# Fitting an antibody to an archaeal four-helix bundle

A phenylalanine sits on a loop of the target, offering its aromatic ring to an approaching antibody. Nearby lie hydrophobic residues from helices and strands, along with a cluster of charged side chains. The target is a four-helix bundle protein from a Candidatus Bathyarchaeota archaeon, and the binder is an antibody Fv. None of these antibodies has been made or assayed, so structures and outcomes alike are computed.

Target sequence: MKESEILIKAFKLEAQRKPYERIFIGFKTYTYKEFASLLDNHQKLDKETKKLIQSFLNQALKMFRENEEFRNRMKMLAGVK

Starting antibody: VH: QVQLVQSGAEVKKPGSSVKVSCKASGGSISVDTYSWVRQAPGQGLEWMGWIDPDLDTTNYAQKFQGRVIITADESSNTAYMELNSLKSEDTAVYYCAKRNANIYDDRPFNFLPVLDIWGQGTMVTVSS VL: DIVLTQTPLSLPVSLGDQASISCRSSQSLVDGDGILFFHWYLQKPGQSPKLLIYKVSNRASGVPDRFSGSGSGTDFTLKISRVEAEDLGVYFCSQSDLSPRLTFGAGTKLELK

A model of the two together, with the target as the first chain:
Amino acid sequence: MKESEILIKAFKLEAQRKPYERIFIGFKTYTYKEFASLLDNHQKLDKETKKLIQSFLNQALKMFRENEEFRNRMKMLAGVK
Amino acid sequence: QVQLVQSGAEVKKPGSSVKVSCKASGGSISVDTYSWVRQAPGQGLEWMGWIDPDLDTTNYAQKFQGRVIITADESSNTAYMELNSLKSEDTAVYYCAKRNANIYDDRPFNFLPVLDIWGQGTMVTVSS
Amino acid sequence: DIVLTQTPLSLPVSLGDQASISCRSSQSLVDGDGILFFHWYLQKPGQSPKLLIYKVSNRASGVPDRFSGSGSGTDFTLKISRVEAEDLGVYFCSQSDLSPRLTFGAGTKLELK
Repeated sequence: MKESEILIKAFKLEAQRKPYERIFIGFKTYTYKEFASLLDNHQKLDKETKKLIQSFLNQALKMFRENEEFRNRMKMLAGVK
Repeated sequence: QVQLVQSGAEVKKPGSSVKVSCKASGGSISVDTYSWVRQAPGQGLEWMGWIDPDLDTTNYAQKFQGRVIITADESSNTAYMELNSLKSEDTAVYYCAKRNANIYDDRPFNFLPVLDIWGQGTMVTVSS
Repeated sequence: DIVLTQTPLSLPVSLGDQASISCRSSQSLVDGDGILFFHWYLQKPGQSPKLLIYKVSNRASGVPDRFSGSGSGTDFTLKISRVEAEDLGVYFCSQSDLSPRLTFGAGTKLELK
């Protein structure tokens, strides 16, 4: 499973557990539930929404690669060995 | 651990401009937000604005709108703050600061915009 | 912008005293889901500010448990159960809510009597 797929799966599972917790992307904030809905929407997303999703992935991938504790937690949440 | 090292002290005349640099080491400047905060002698902290280099967007405090320009150069791993039309009341220590992306023990995707990492500060003196 | 009003501006103490610092927000920092984006910073003499407490009550790394934060709505409090010399300096409250701008309180100087 690719790193980005692990992170998206882990985030979606966390969003089910804590739907009203917040994520900050740039100068915007979303509930986990709202952002999981953006990630699930395969409809035609506007340019700004695509940038927000890419910014999420860039931040999460940096943490995944640089922080062993975060990486192990994301793997556990996603059900990866 | 990321460290922020700022450029040296400056003495400026009223009406001129100053550009302070903030170089990140031990990590990339991209995917983080960077704030500039100033402190006049004996005074409190005043947030000036921030940049998200990944989104290439800025947000400035109303007081500084039109006078401040915050930029980032990913190739040199450096953020900059330029303040134009300097006045004596702009005499202050100028700090760059960023969030620490590692606040995650129970909120792994919060990306909380706290200012956990600060530069050493740059004294800018504006006098005639 | 959200205005944060700190009281007192100066707090003289003896070592070992309990200290309490208040910060009031001009707007509620609680949204419909109850999340608070309110923080405390400490600036020791001659140093850059450092994060002390984030999200109202969470101690930053290395912050001793004699520091506690509390509050909700518009009213927030920082308490030090037993002041030590290393705790002297200026305490700033701060907010990072949904408005696109951060703000700070004016600061509270914790100093020896």

Antibody residues are marked HC (heavy chain) or LC (light chain), and unmarked residues belong to the target. Numbering is sequential along each chain. Each mutant is built on, and compared with, the best design so far, called the current lead.

## 1. HC A101N

HC Ala101, in CDR-H3, only grazes target Met63. With asparagine here, predicted binding is improved, and the mutant becomes the current lead. The new residue also just brushes Met63, so the contacts do not explain the gain.

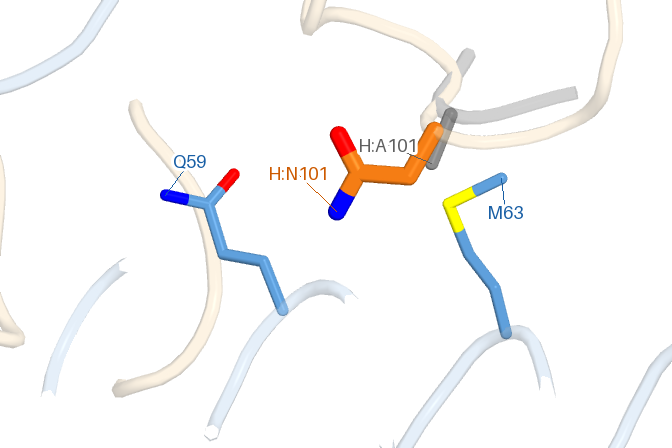
HC A101N, with the old side chain in gray, the new one in orange, and target Gln59 and Met63 in blue. Only one of the repeated predictions is pictured each time, with dashes for its possible hydrogen bonds; a bond that most other predictions lack is treated as absent in the text.

## 2. HC D54H and N102V

HC Asp54, in CDR-H2, hydrogen-bonds to Asn58, while HC Asn102 in CDR-H3 lightly touches Asn67. The mutant is a far poorer predicted binder. The histidine bonds instead to the backbone of Lys51 and Ser55, the valine finds no lasting contact, and HC Val31 and HC Leu55 lose some packing. The larger ring may displace its neighbors, though either mutation could be responsible.

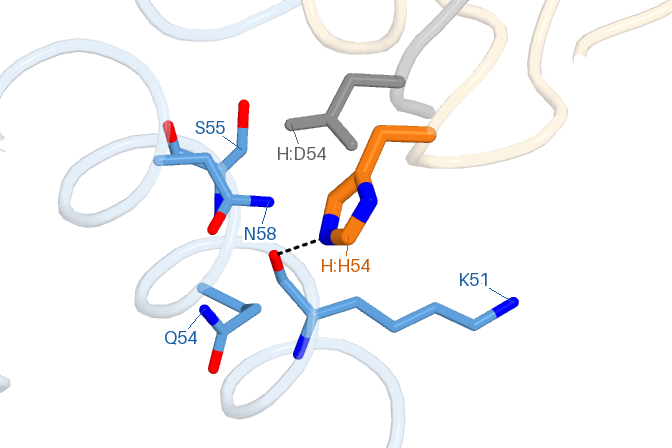
HC D54H beside target Lys51, Ser55 and Asn58.

## 3. HC D54E and R99E

HC Asp54 and the CDR-H3 residue HC Arg99 hydrogen-bond to adjacent helix residues, Asn58 and Gln59. Making both glutamate is strongly disfavored by the calculation. No reliable bound arrangement emerges. Lengthening one side chain while reversing the other's charge plausibly upsets their bonds to this helix.

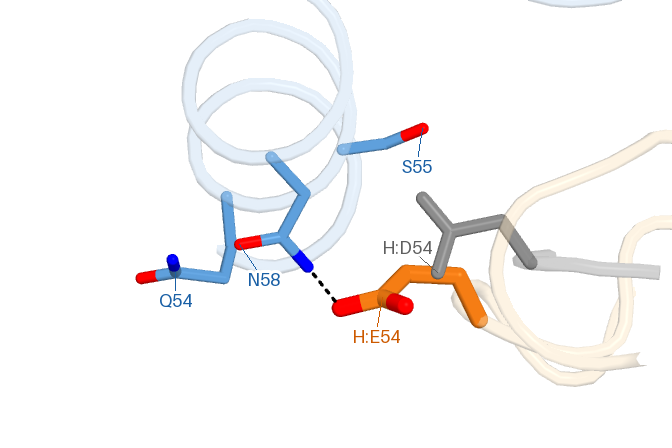
HC D54E near target Gln54, Ser55 and Asn58.

## 4. HC S28W and F111Y

HC Ser28, in CDR-H1, skims Lys62. HC Phe111, in CDR-H3, nestles among Ile23, Ile25, Phe56, Gln59, Ala60 and Met63. The modelled interaction gets much weaker. Although the tryptophan hydrogen-bonds to Glu66, the tyrosine keeps only glancing contacts, and nearby CDR-H3 residues come off Phe70. This mostly nonpolar pocket probably accommodates an added hydroxyl badly.

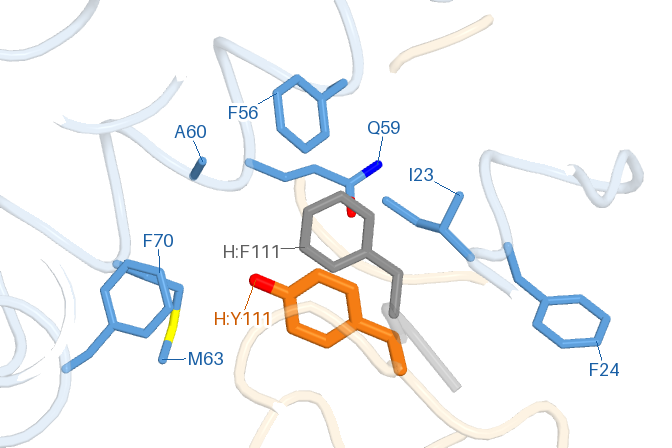
HC F111Y with target residues including Ile23, Phe56, Gln59 and Met63.

## 5. HC R99K and F111Y

Lysine replaces HC Arg99, the partner of Gln59, and tyrosine again replaces the pocket-filling HC Phe111. The pair is far inferior by the score, and the complex cannot be modelled with confidence. Lysine keeps the charge but lacks arginine's reach, which may compound any cost of the hydroxyl.

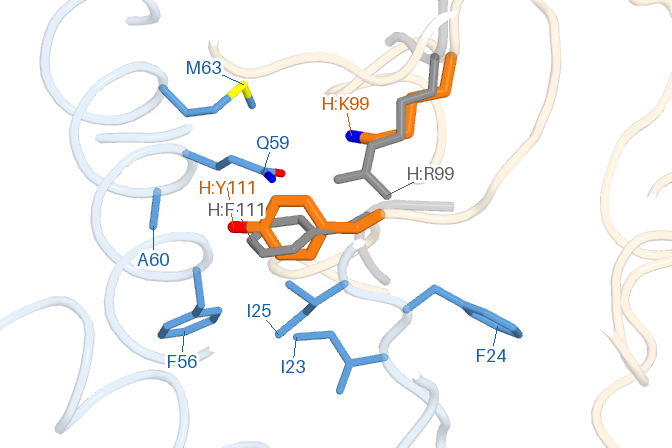
HC F111Y and R99K with target Ile23, Phe24, Phe56 and Gln59.

## 6. HC P113E

HC Pro113, late in CDR-H3, rests against the strand residue Phe24. Glutamate here greatly reduces predicted binding. It still touches Phe24, but HC Asn110 loses its hydrogen bonds to the backbone of Arg22 and Phe24. Proline's rigid ring likely holds the loop in a shape that pairs with the target strand.

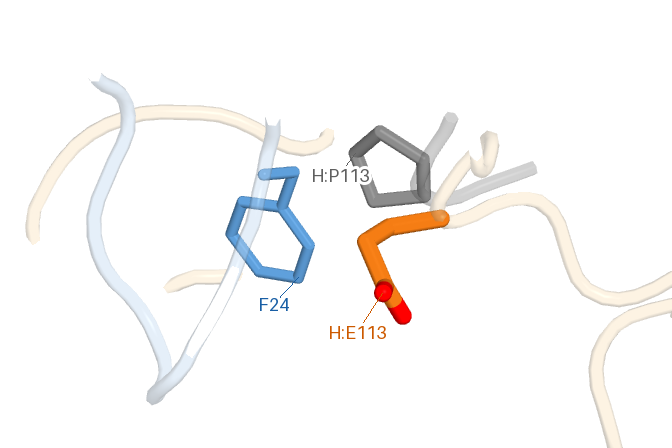
HC P113E next to target Phe24.

## 7. HC D54E and T57S

Both mutations are conservative and lie in CDR-H2, where HC Asp54 bonds to Asn58 and HC Thr57 grazes Phe27, the target's loop phenylalanine. The mutant is a much poorer predicted binder. Glutamate retains the Asn58 bond and serine still grazes Phe27, yet CDR-H3 loses contacts with Glu14 and Arg22. Perhaps the longer side chain shifts the whole antibody, so a preserved local bond is no guarantee.

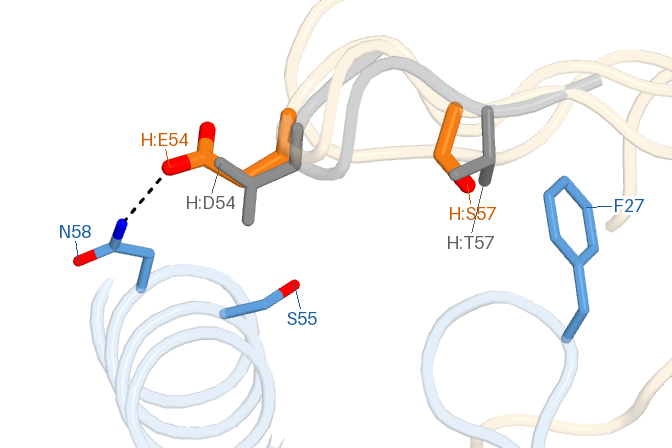
HC D54E and T57S with target Phe27, Ser55 and Asn58.

## 8. HC F111M

This mutation alone alters HC Phe111, in its pocket between Ile23 and the helix bearing Phe56. The calculation strongly disfavors it. Methionine packs only against Ile23, and hydrogen bonds from HC Arg99 to Gln59 and from HC Asn110 to Arg22 disappear. Hydrophobicity seems insufficient without the ring's broad, rigid shape.

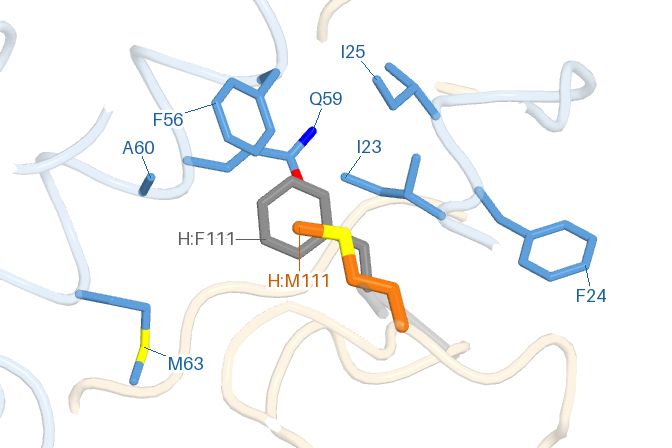
HC F111M among target Ile23, Ile25, Phe56, Ala60 and Met63.

## 9. HC I51L and F109Y

HC Ile51, in CDR-H2, scarcely reaches Phe27, whereas HC Phe109 in CDR-H3 is surrounded by Phe11, Glu14, Tyr32, Phe56, Phe70 and Met74. Predicted binding is sharply reduced. The leucine has no stable partner, while the tyrosine keeps most of the packing and bonds to the Leu7 backbone. Burying its hydroxyl may cost more than that bond repays, though the leucine could also contribute.

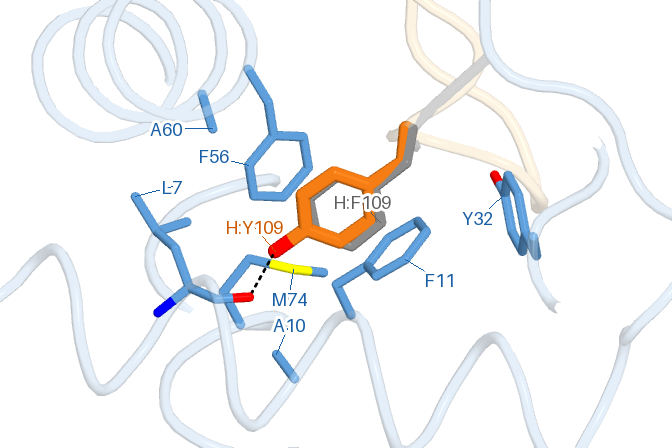
HC F109Y with target Leu7, Phe11, Tyr32, Phe56 and Met74.

## 10. HC D52S and F111Y

HC Asp52, in CDR-H2, lies against Phe27, and HC Phe111 fills its pocket. The modelled interaction becomes far weaker. Serine merely brushes Gly26. The tyrosine this time stays packed and bonds to the backbone of Phe56 and Ala60, but HC Phe109 and HC Asn110 lose contacts. Every mutant with this tyrosine fares badly, which implicates it without isolating it.

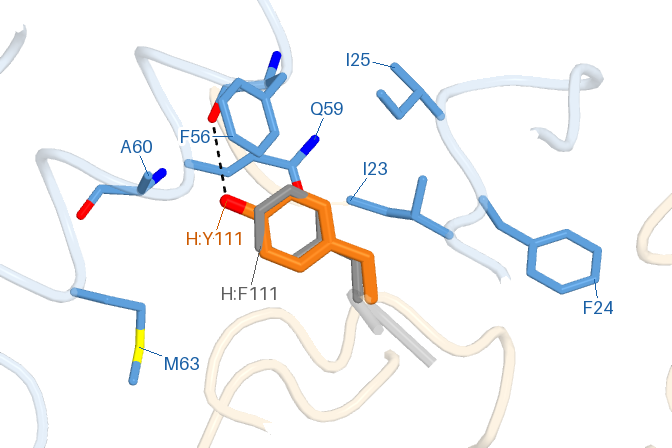
HC F111Y amid target Ile23, Phe56, Gln59 and Ala60.

## 11. HC N59P and R107S

HC Asn59, in CDR-H2, leans on Phe27. HC Arg107, in CDR-H3, forms a salt bridge with Glu21 but sits near the positive Lys18. The mutant is a better predicted binder, and both mutations enter the current lead. Proline maintains the Phe27 contact, and serine hydrogen-bonds to Glu21. Serine may relieve repulsion from Lys18 and proline may stiffen its surroundings, but their contributions cannot be separated.

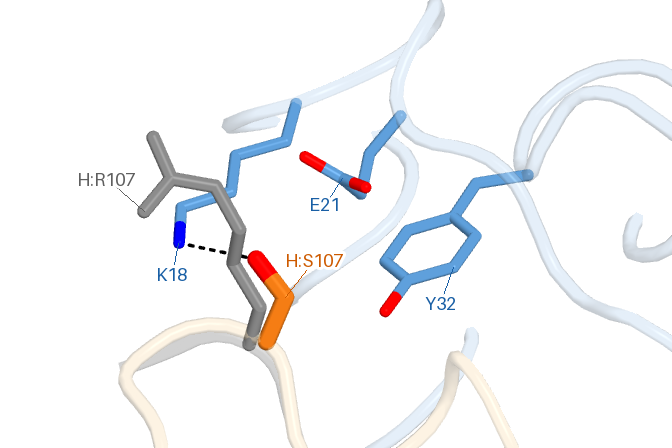
HC R107S near target Lys18, Glu21 and Tyr32.

## 12. HC S107G

Glycine removes the side chain through which the new HC Ser107 engages Glu21. The result is far inferior by the score. Glycine only skims Lys18, and despite a new salt bridge from LC Lys55 to Glu21, HC Phe109 and HC Asn110 lose contacts. Arginine and serine both engage Glu21, so losing that link, together with glycine's flexibility, probably loosens the loop.

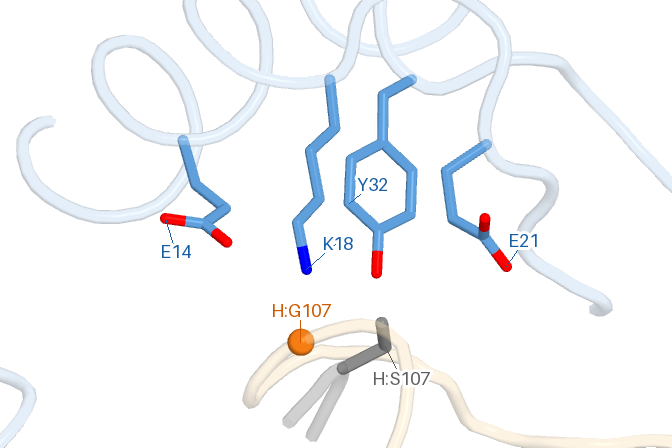
HC S107G with target Glu14, Lys18, Glu21 and Tyr32.

## 13. HC S28T and I103L

HC Ser28 makes faint contact with Lys62 and Glu66, as does HC Ile103 in CDR-H3 with Met63 and Asn67. Predicted binding is reduced. Threonine settles against Glu66, but leucine holds no contact, and amid other gains and losses HC Asn110 gives up its bond to Glu21. Altered branching may subtly reshape CDR-H3.

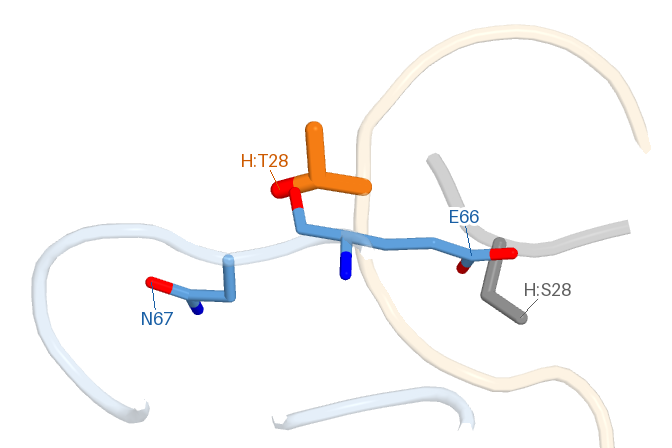
HC S28T near target Glu66 and Asn67, with the old binder laid onto the new pose.

## 14. LC I35L and S99G

LC Ile35, in CDR-L1, presses against Glu21, and LC Ser99, in CDR-L3, grazes Phe27. This pair is disfavored by the calculation. Leucine leaves Glu21 for a light touch on Arg22, while glycine brushes Phe24 and Phe27. The lost packing may outweigh the contacts that CDR-H3 gains with Lys62 and Phe70.

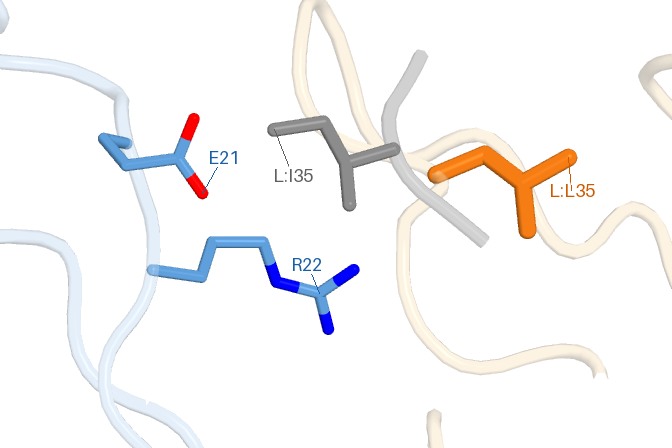
LC I35L beside target Glu21 and Arg22.

## 15. LC D31N and I35N

Within CDR-L1, LC Asp31 forms a salt bridge with Arg22, and LC Ile35 lies against Glu21. The modelled interaction gets stronger, making this mutant the current lead. LC Asn31 still touches Arg22 without the salt bridge, and LC Asn35 hydrogen-bonds to Glu21. HC Tyr104 also gains contacts with Phe70 and Arg73. An amide likely suits Glu21 better than a hydrocarbon does, though the credit belongs to the pair.

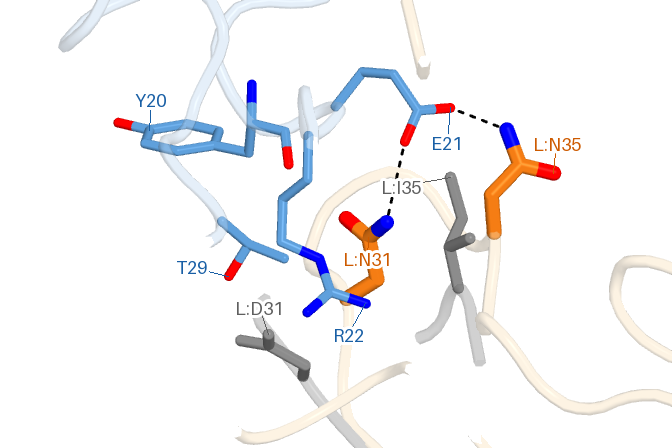
LC I35N and D31N with target Tyr20, Glu21, Arg22 and Thr29.

## 16. HC D52K and D105Y

HC Asp52 contacts Phe27, and HC Asp105, in CDR-H3, bonds through its backbone to Arg73. The mutant is a far poorer predicted binder. Lysine stays on Phe27 and bonds to Ser55, but the tyrosine finds no regular partner, and hydrogen bonds to Asn58 and Gln59 vanish. The long lysine may disturb the fit along that helix.

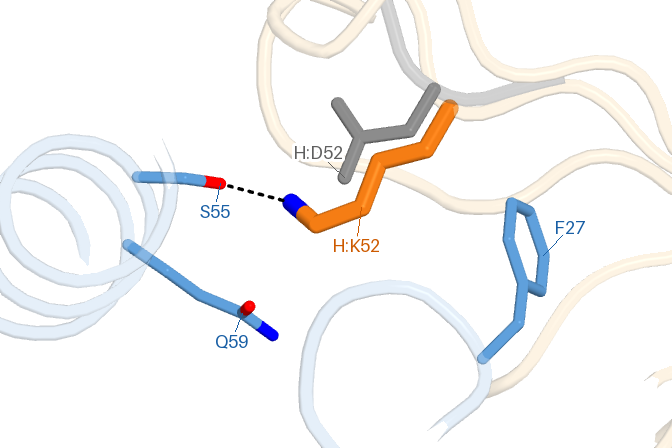
HC D52K near target Phe27, Ser55 and Gln59.

## 17. HC D105Y and LC L98D

HC Asp105, with its bond to Arg73, now changes alongside LC Leu98, a CDR-L3 residue without a persistent target contact. Predicted binding is greatly reduced. The tyrosine hardly reaches Arg73, the new aspartate remains unengaged, and HC Tyr104 loses its own Arg73 bond. Removing a negative charge near this arginine may matter, as may an indirect effect of the LC mutation.

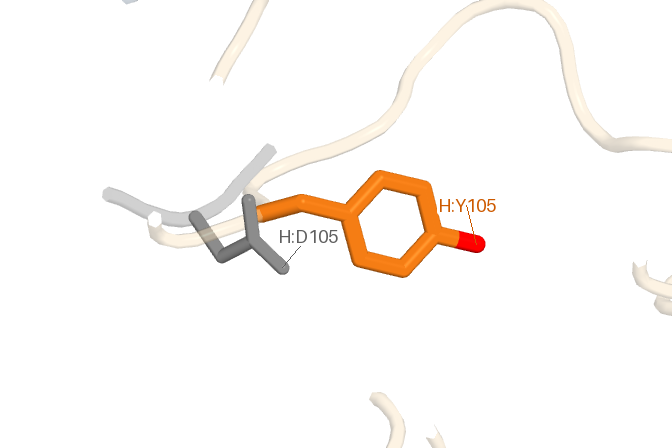
HC D105Y, with no target residue close enough to be drawn.

## 18. HC T33L and D105Y

HC Thr33, in CDR-H1, has no consistent target partner, while HC Asp105 bonds to Arg73. The mutant is inferior by the score. Leucine packs against Phe24 and Phe27, but the tyrosine is again disengaged, and HC Asp32 loses its salt bridge to Lys62. The added packing might explain why this setback is smaller than the others involving HC D105Y.

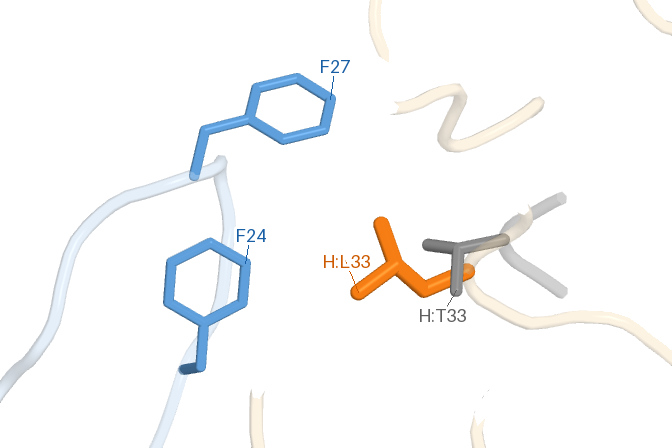
HC T33L beside target Phe24 and Phe27.

## What this target wants from a binder

The best design is mutant 15, carrying HC A101N, N59P and R107S with LC D31N and I35N. It is a far better predicted binder than the starting antibody, and its interface is modelled with confidence.

Final antibody: VH: QVQLVQSGAEVKKPGSSVKVSCKASGGSISVDTYSWVRQAPGQGLEWMGWIDPDLDTTPYAQKFQGRVIITADESSNTAYMELNSLKSEDTAVYYCAKRNNNIYDDSPFNFLPVLDIWGQGTMVTVSS VL: DIVLTQTPLSLPVSLGDQASISCRSSQSLVNGDGNLFFHWYLQKPGQSPKLLIYKVSNRASGVPDRFSGSGSGTDFTLKISRVEAEDLGVYFCSQSDLSPRLTFGAGTKLELK

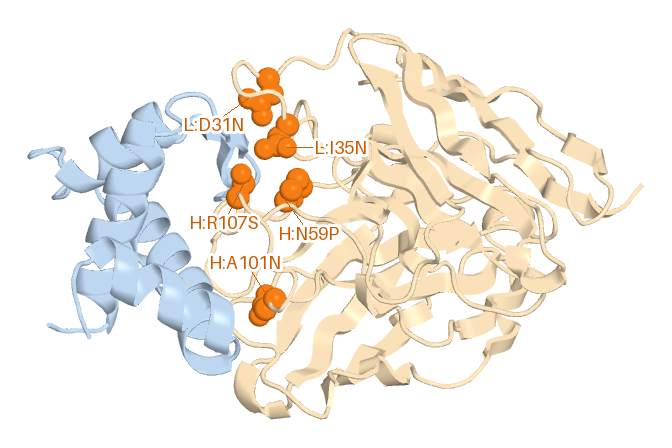
The final complex, with the target in pale blue, the binder in pale orange, and side chains that differ from the start as orange spheres.

The predictions favor an interface centered on CDR-H3, with phenylalanines at HC 109 and HC 111 filling the hydrophobic pockets around target Phe56. Between them, HC Asn110 bonds to the target strand, apparently braced by HC Pro113. Around this core, HC Trp50, HC Asp52 and HC Pro59 gather on Phe27, while HC Asp54, HC Arg99 and the backbone of HC Asp105 bond to Asn58, Gln59 and Arg73, respectively.

At the charged patch of Lys18, Glu21 and Arg22, the calculation favors small, neutral, polar side chains: serine at HC 107 and asparagines at LC 31 and LC 35. Designs that give up salt bridges here can come out ahead.

The clearest things to avoid are methionine at HC 111, glutamate at HC 113 and glycine at HC 107, each strongly disfavored on its own. Tyrosine at HC 105, 109 or 111, larger residues at HC 54, and replacements for HC Asp52 or HC Arg99 also look unfavorable, though only paired mutations support this. Overall, the predictions favor keeping CDR-H3 seated over adding a new contact at its expense.